Fitting a nanobody to a helical face of a Spiroplasma IIA protein

A surface made of helices sets a binder an awkward chemical problem when greasy and polar side chains lie close together. Methionine, isoleucine and leucine invite a nonpolar partner, but covering them can also strip water from nearby serines, glutamates and histidines, which then need hydrogen bonds from somewhere else. The target here, the cellobiose-specific IIA component of a Spiroplasma phosphotransferase system (PTS), has such a face.

The target sequence: MNKEKLEEISMGLISNSGMAKSSAMMAIQAAKEKKWSEADQLIKEAQESLATAGQIHMEVIAEEAKGNPINFSPLYMHSEDQMITAQLAVEMAVEIIYLHKNK

The starting binder, a nanobody of 113 residues: QVQLVESGGGLVQPGRSLRLSCAASGYIFSIVNMAWYRQAPGKQRELVASIFSDGFIYYADSVKGRFTISRDNGKNTVYLQMNSLKPEDTAVYYCNVNHSDYWGQGTQVTVSS

Predicted complex (target, then binder):
Amino acid sequence: MNKEKLEEISMGLISNSGMAKSSAMMAIQAAKEKKWSEADQLIKEAQESLATAGQIHMEVIAEEAKGNPINFSPLYMHSEDQMITAQLAVEMAVEIIYLHKNK
Amino acid sequence: QVQLVESGGGLVQPGRSLRLSCAASGYIFSIVNMAWYRQAPGKQRELVASIFSDGFIYYADSVKGRFTISRDNGKNTVYLQMNSLKPEDTAVYYCNVNHSDYWGQGTQVTVSS
């Protein structure tokens, strides 16, 4: 995979992961204000952004499976960290909202 | 609602410095990744630098060692310190949140004798 394609993939992962994390955190704020419908919609948006990031990430996984590994890229490595931490943030936001709803 | 207001552009001679600022609103600023992009006439918009919420920083090869990205979460502001400016840095500079497709008006930087 050439450097330009890997950078494009990395930016796609970062963009979608950032949107997911932002939506998840905003969902928690909405839940603190008892805006339950808004909180649920923001979680749905976060989950959609994570799904898009997962689709982009599959391009790298598929190339690795074909024997075309990527070259070392700190940007790409950080993009995977952004994706994983965003996934955790969304999972935690769901639990935090549940706790707020069931007080 | 997101608003991005870039400022600090201008006309400067080669070798001089400019500092760009971008005020962002509508997000929880401390958790978003901020970036600067630029677009020269007739060219595609290109990434210049990113500063992530966790402190990770990325620079395009063309600006490494000359440009410094920073942020002030208390002011919801990202900065680009541009030193040793060259004519090829001439472009409209845009700030960006989370590498998204939302763009403000940008600020013009012109480097010419």
């Amino acid at each position: 995979m050439n450097k330009e394609k890997l950078e494009e993939i990395s930016m796609g992962l970062i963009s979608n992961s950032g949107m997911a994390k932002s939506s998840a955190m905003m969902a928690i704020q909405a839940a603190k204000e008892k805006k339950w419908s808004e909180a649920d919609q923001l979680i749905k948006e976060a989950q959609e952004s994570l799904a898009t990031a997962g689709q982009i990430h599959m391009e790298v996984i598929a190339e690795e499976a074909k024997g075309n590994p990527i070259n070392f890229s700190p940007l790409y490595m950080h993009s995977e960290d952004q994706m994983i931490t965003a996934q955790l943030a969304v999972e935690m936001a769901v639990e935090i909202i549940y706790l707020h709803k069931n007080k | 609602q997101v608003q991005l207001v870039e400022s600090g552009g201008g006309l400067v001679q080669p070798g001089r410095s400019l500092r760009l600022s971008c005020a962002a609103s509508g997000y929880i600023f401390s958790i978003v990744n901020m970036a600067w992009y630029r677009q020269a006439p007739g060219k595609q918009r290109e990434l210049v630098a990113s500063i992530f919420s966790d402190g990770f920083i990325y620079y395009a090869d063309s600006v490494k060692g000359r440009f410094t990205i920073s942020r002030d979460n208390g002011k919801n502001t990202v900065y680009l310190q541009m030193n040793s400016l060259k004519p090829e840095d001439t472009a409209v500079y845009y700030c960006n949140v989370n590498h998204s497709d939302y763009w403000g008006q940008g600020t013009q930087v012109t480097v010419s004798s």

Residues are numbered sequentially along each chain, without an antibody numbering scheme. All structures and shifts in binding described here were predicted, and none was measured. A script chose the changes, always in the binder, and each mutant was built on and compared with the best design so far, initially the starting nanobody.

The first mutant was Ile28Val + Tyr58Arg. Ile28, in the CDR1 loop, lay against the target's Met25, while Tyr58, in CDR2, hydrogen-bonded to the target's Glu7 and rested on Leu75. The pair was predicted to diminish binding, and the model could not place the mutant reliably. Arginine might pair with a glutamate, but it lacks tyrosine's ring, and valine has less reach than isoleucine. Either could have mattered.

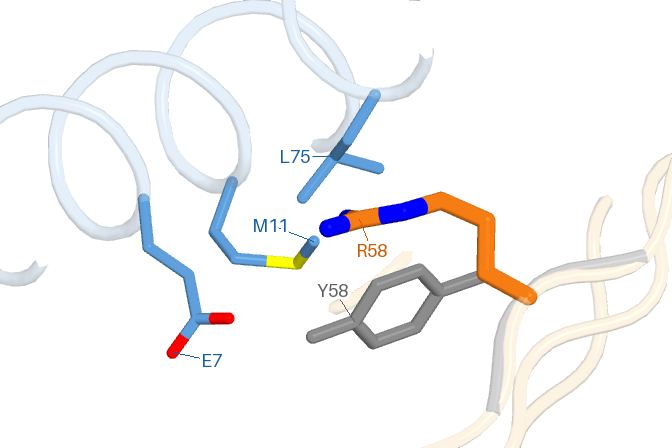
Tyr58Arg laid onto the earlier pose near Glu7, Met11 and Leu75, with the old side chain gray, the new one orange and target residues blue. These views use one predicted model apiece and draw its polar contacts as dashes; only those that persist from model to model count as bonds in the text.

In Tyr27Phe + Phe56Leu, the CDR1 tyrosine had no lasting contact, and the CDR2 phenylalanine leaned on the target's His78. Predicted binding stayed about level, so the starting design was retained. Leu56 still met His78, Phe27 reached the target's Met25, and the binder's Ser100 and Asp101 found Met19. Those gains may have been offset by losses, including Ile28's contact with Met25 and Asp54's hydrogen bond to His78.

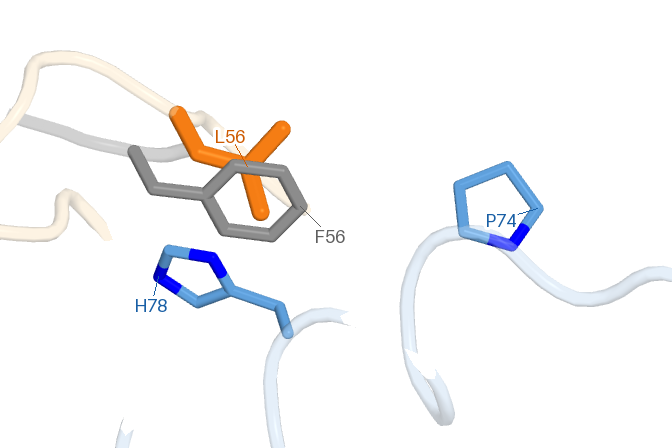
Phe56Leu beside the target's Pro74 and His78.

Phe56Leu + Asn98Leu combined the same change opposite His78 with one in CDR3. Asn98 had hydrogen-bonded to the target's Ser22, to the backbone of Gly18 and, through its own backbone, to Ser15. This mutant came out far behind in the prediction, with no trustworthy arrangement of the chains. Leucine's side chain cannot make hydrogen bonds, which casts suspicion on position 98, although that change was not tested alone.

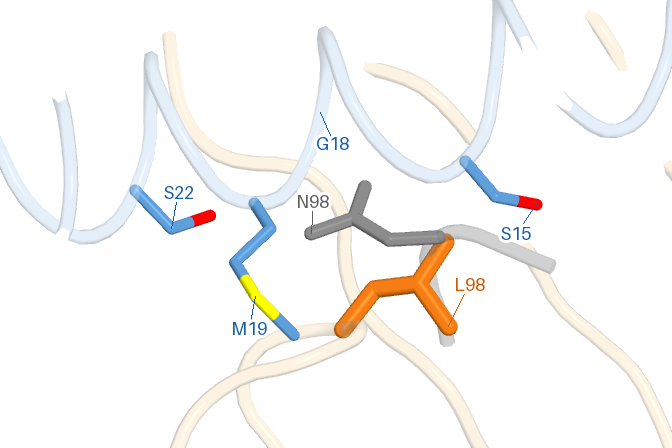
Asn98Leu with the target's Ser15, Gly18, Met19 and Ser22.

Asn33Glu altered a CDR1 residue that hydrogen-bonded to the target's Gln82. The modelled interaction got much weaker, and the binder's position became uncertain. A plausible reason is that a charge is costly to bury so near the target's nonpolar Ile14.

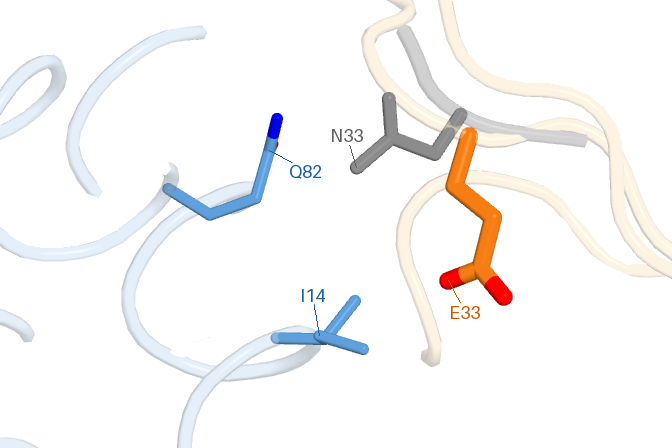
Asn33Glu laid onto the earlier pose near the target's Ile14 and Gln82.

Asn33Phe replaced the same partner of Gln82 with an aromatic ring. The predicted effect was negative, and no dependable pose emerged. Phenylalanine could not keep the hydrogen bond, and in this sequence it apparently gained too little in exchange.

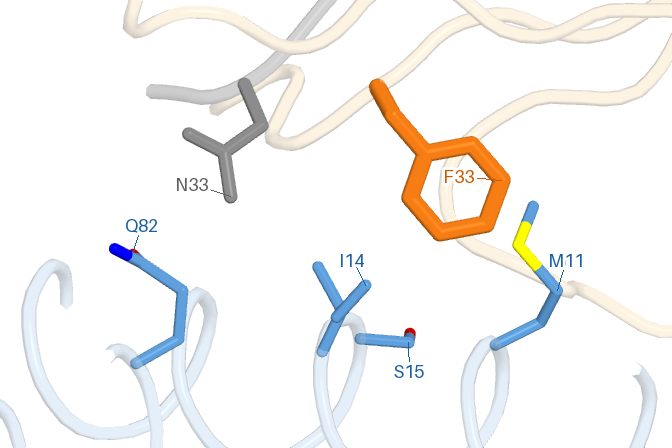
Asn33Phe with the target's Met11, Ile14, Ser15 and Gln82.

Tyr58Leu changed only the tyrosine that spanned the target's Glu7 and Leu75. By the model, this mutant was less likely to bind, and its placement was unresolved. Leucine is greasy enough for Leu75 but shorter and without a hydroxyl, suggesting that tyrosine's value lay in serving both neighbors.

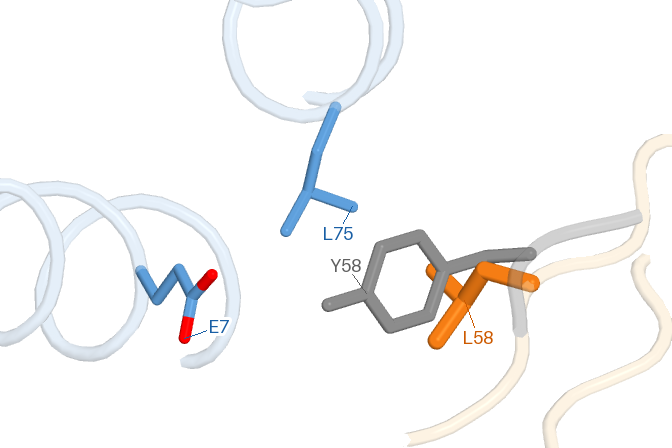
Tyr58Leu near the target's Glu7 and Leu75.

Phe29His + Asn33Phe changed a CDR1 phenylalanine with no regular target contact, along with the asparagine bonded to Gln82. The pair was predicted to boost binding and became the best design so far. The binder shifted, setting Phe33 against the target's Met11, Ile14 and Ser15. Its Val32 gained Ile14 and Gly18, and its Phe52 traded His78 for Met11, while Ile28 and Ile31 left Met25. Covering this largely nonpolar patch probably helped. Yet Asn33Phe alone had fallen behind, and His29 made no consistent contact in this comparison, so the result belongs to the combination. Perhaps position 29 affected how the loop sat.

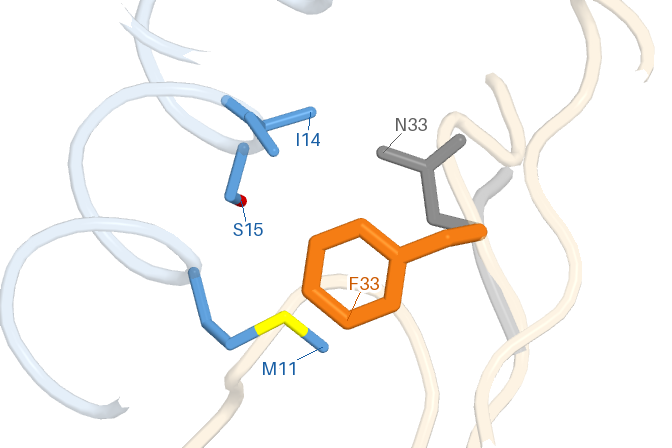
Asn33Phe by the target's Met11, Ile14 and Ser15, with the old binder laid onto the new pose.

Next came Phe56Leu + Tyr58Glu. In the shifted pose, Phe56 covered the target's Leu75 and His78, and Tyr58 touched Leu75 and Glu7, still hydrogen-bonding to the latter. Predicted binding dropped sharply, and the model settled on no clear complex. Glu58 would face another negative charge at Glu7, and losing both rings may have uncovered Leu75.

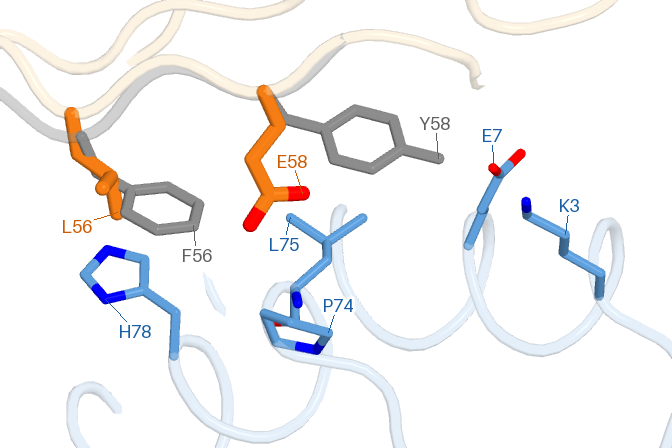
Tyr58Glu and Phe56Leu laid onto the earlier pose near the target's Lys3, Glu7, Pro74, Leu75 and His78.

Ala35Leu + Phe56Leu enlarged a CDR1 residue that only grazed the target's Met11 and shrank the one covering Leu75 and His78. The predicted effect was strongly negative, with no reliable pose. Leu35 may have crowded the interface, or the smaller residue at 56 may have mattered more since the shift. The two could not be separated.

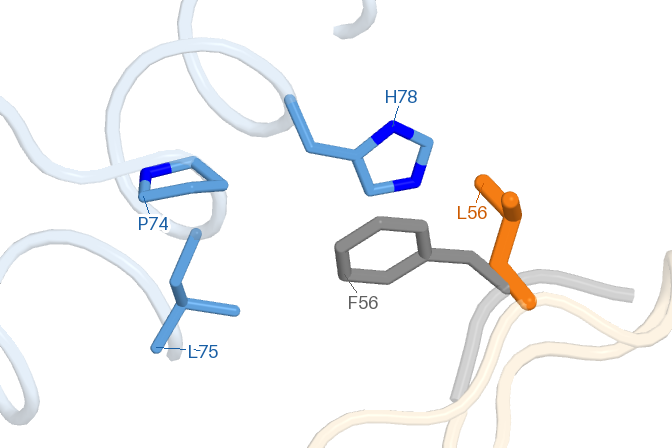
Phe56Leu laid onto the earlier pose beside the target's Pro74, Leu75 and His78.

Phe33Asn + Ser53Asp restored asparagine where the ring sat on the target's Met11, Ile14 and Ser15, and put a charge on a CDR2 position that now had no stable contact. The mutant came out behind in the prediction. Asn33 hydrogen-bonded to Ser15, the binder's Ser50 touched Met11, and Asp53 found no partner. The polar bond seemed a poor exchange for the ring's packing, though the aspartate may have contributed.

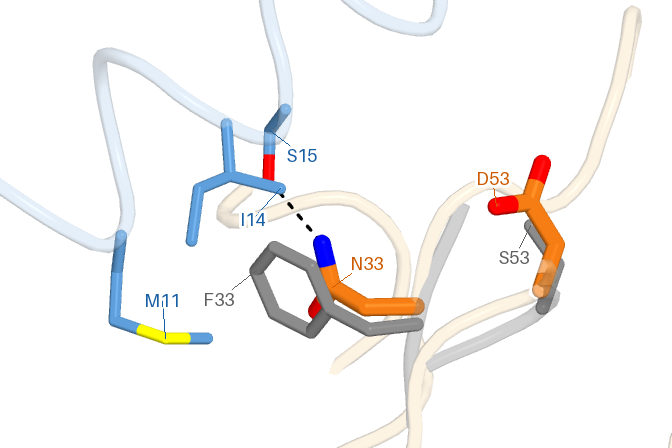
Phe33Asn and Ser53Asp, with the target's Met11, Ile14 and Ser15.

Met34Phe changed a CDR1 residue with no persistent target contact. The modelled interaction got stronger, making this the best design so far, with His29, Phe33 and Phe34 all carried forward. Phe34 did not engage the target either. Elsewhere, the binder's Asp54 gained a hydrogen bond to Gln82, and Tyr58 stopped packing against Glu7 while keeping its hydrogen bond. Position 34 usually points into a nanobody's core, so the ring may have adjusted the loops from beneath.

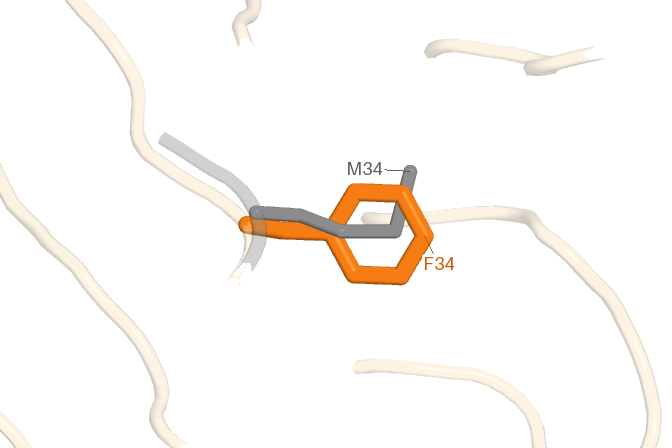
Met34Phe, with no target residue close enough to be drawn.

Val32Ala + Phe52Tyr involved the valine lying on the target's Ile14 and Gly18 and the CDR2 ring nestled among Met11, Ile14 and Leu75. By the model, the mutant was far less likely to bind, and it could not be positioned with confidence. Alanine could leave a gap over the glycine, and tyrosine would bring a hydroxyl into greasy surroundings. Either might explain the loss.

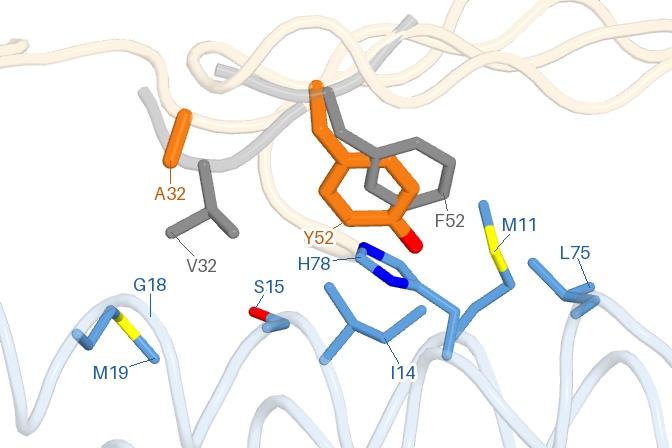
Phe52Tyr and Val32Ala laid onto the earlier pose, with target residues including Met11, Ile14, Gly18 and Leu75.

His99Gly removed a CDR3 side chain that hydrogen-bonded to the target's Glu8 and lay over Met11 and Gly12. The change was predicted to diminish binding. Gly99 merely brushed Ser15, and the binder's Phe33 lost touch with Ile14. The histidine probably both supplied contacts of its own and helped seat the nearby ring.

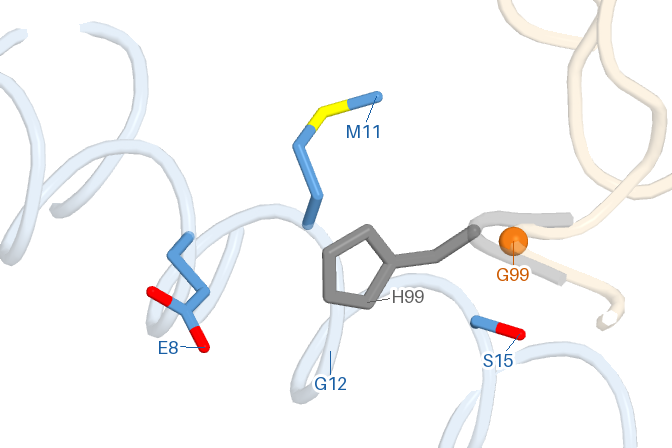
His99Gly with the target's Glu8, Met11, Gly12 and Ser15.

Asp54Arg + Tyr58His replaced the aspartate bonded to the target's His78 and Gln82 and the tyrosine bridging Glu7 and Leu75. The pair finished far behind in the prediction, without a credible pose. Arginine would swap a short hydrogen-bond acceptor for a long, positive donor near the target's Lys21, while histidine might not reach Glu7.

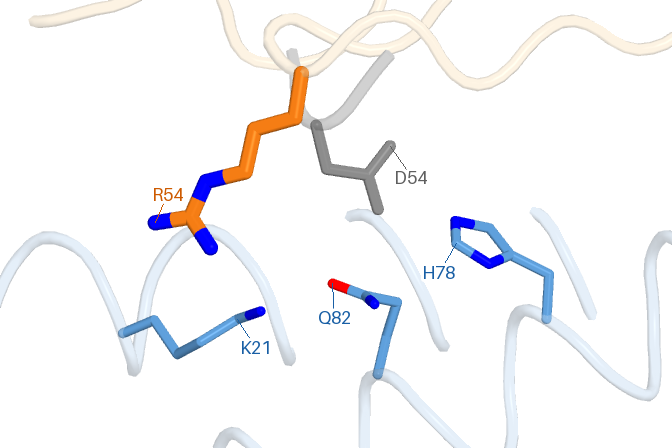
Asp54Arg laid onto the earlier pose near the target's Lys21, His78 and Gln82.

Phe33Lys + Tyr58Lys put lysines in place of the ring on the target's Met11, Ile14 and Ser15 and the ring by Glu7 and Leu75. The modelled interaction became much weaker, and no binding geometry stood out. Even if Lys58 could pair with Glu7, both flat surfaces were gone, and Lys33 would carry a charge into a nonpolar patch.

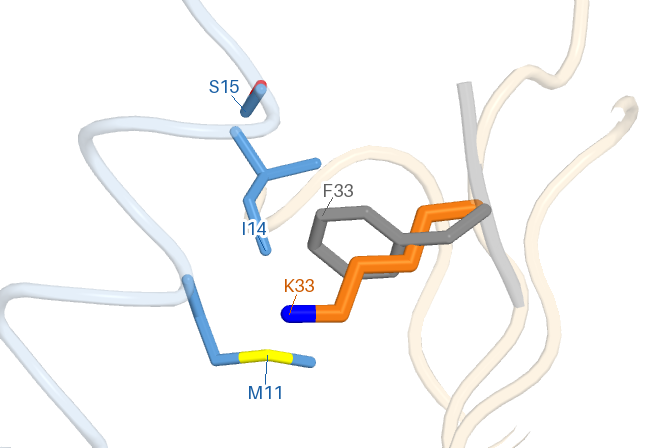
Phe33Lys laid onto the earlier pose at the target's Met11, Ile14 and Ser15.

In Phe52Leu + Asn98Leu, the phenylalanine had touched the target's Met11, Ile14 and Leu75, and the asparagine now held Ser15 only through its backbone. A large loss of binding was predicted, and the pose was left in doubt. Leucine may underfill the space at 52. It could in principle keep the backbone bond at 98, so any harm there might have come through loop shape.

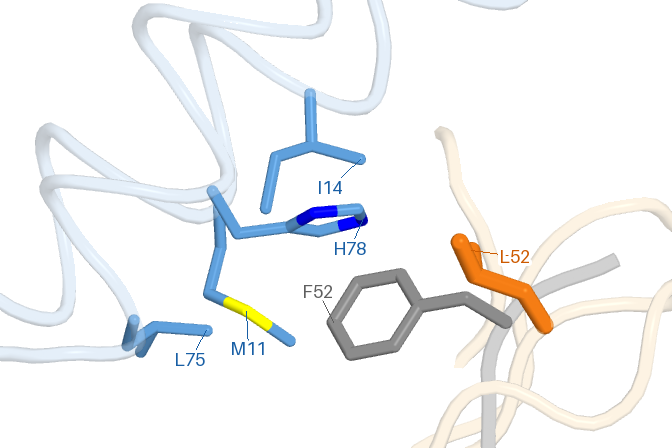
Phe52Leu laid onto the earlier pose among the target's Met11, Ile14, Leu75 and His78.

Phe33Tyr added just a hydroxyl to the ring resting on the target's Met11, Ile14 and Ser15. The predicted effect was large and negative. Tyr33 nevertheless kept those contacts and added a hydrogen bond to the backbone of Met11, so the contacts do not explain the result. Possibly the hydroxyl cost more to bury than it repaid, since backbone groups in a helix are usually already paired.

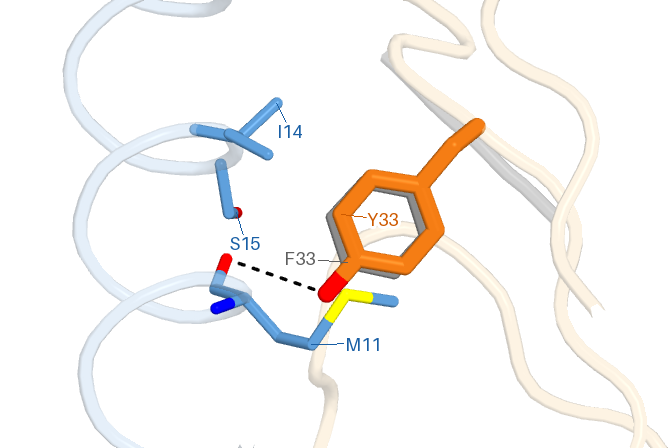
Phe33Tyr against the target's Met11, Ile14 and Ser15.

Phe56Ser put a small polar residue in place of the ring over the target's Leu75 and His78. The model made this mutant much less likely to bind and gave it no firm placement. Since leucine had been tolerated here in one mutant of the starting design, the likely need is nonpolar bulk, which serine lacks.

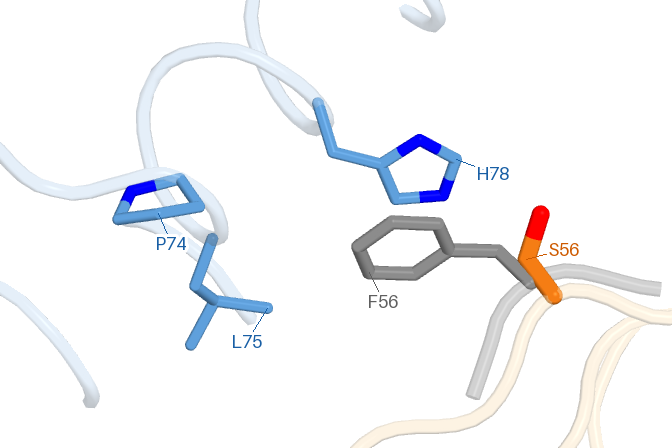
Phe56Ser beside the target's Pro74, Leu75 and His78.

Phe33Tyr + Asp54Glu changed the ring on the target's Met11, Ile14 and Ser15 and lengthened the acid bonded to His78 and Gln82. It came out far behind in the prediction. Tyr33 made the same contacts as when tested alone. Glu54 bonded to and lay against His78 but lost Gln82, and the binder's Tyr58 packed against Glu7 again. Phe33Tyr could account for a drop this large, leaving the glutamate's own effect unclear.

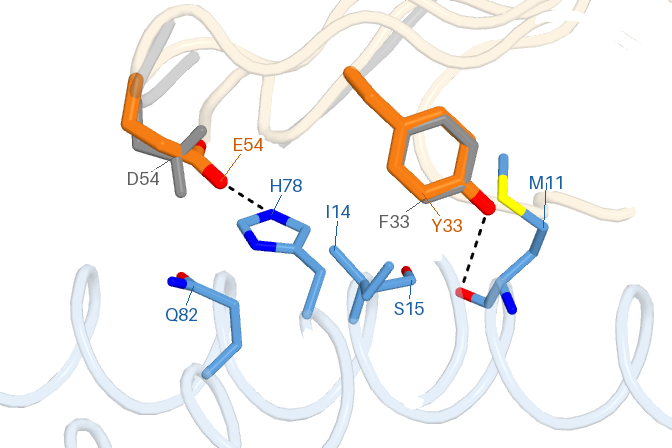
Phe33Tyr and Asp54Glu with the target's Met11, Ile14, Ser15, His78 and Gln82.

The best design overall was Phe29His + Asn33Phe + Met34Phe, which came out far ahead of the start in the prediction, with a moderately confident interface. In its final model, the binder's His29 did touch the target's Met26, and Ser30 hydrogen-bonded to Ser22.

The final sequence: QVQLVESGGGLVQPGRSLRLSCAASGYIHSIVFFAWYRQAPGKQRELVASIFSDGFIYYADSVKGRFTISRDNGKNTVYLQMNSLKPEDTAVYYCNVNHSDYWGQGTQVTVSS

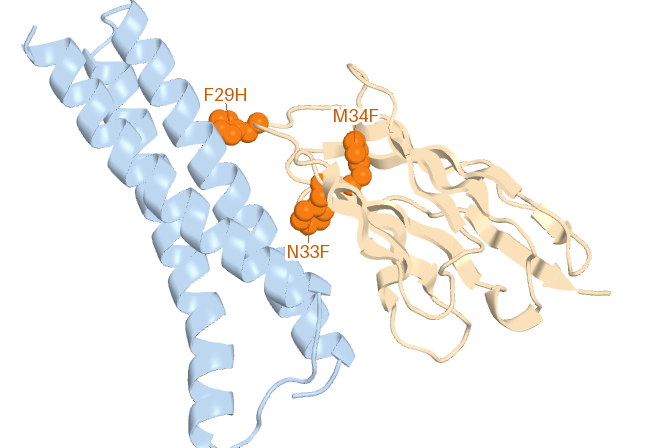
The final complex, with the target pale blue, the binder pale orange and the side chains that differ from the start as orange spheres.

For this target, the predictions favored nonpolar cover over Met11, Ile14 and Leu75. The binder supplied it with phenylalanines at 33, 52 and 56, flanked by Val32 and the framework's Leu47. Phe33 was favored in company with His29, and Phe34 appeared to help indirectly. Around that center, the predictions favored keeping Tyr58 for the target's Glu7 and Leu75 and His99 for Glu8 and Met11. Asp54, facing His78 and Gln82, and Asn98, beside Ser15, also stayed, though neither was changed alone.

The predictions argued against a charge or an added hydroxyl at binder position 33, and against stripping bulk from 56, 58 or 99. A new hydrogen bond was not enough to make a mutant favorable in these models, which seemed to prefer a close nonpolar fit at the center and polar partners around its edge.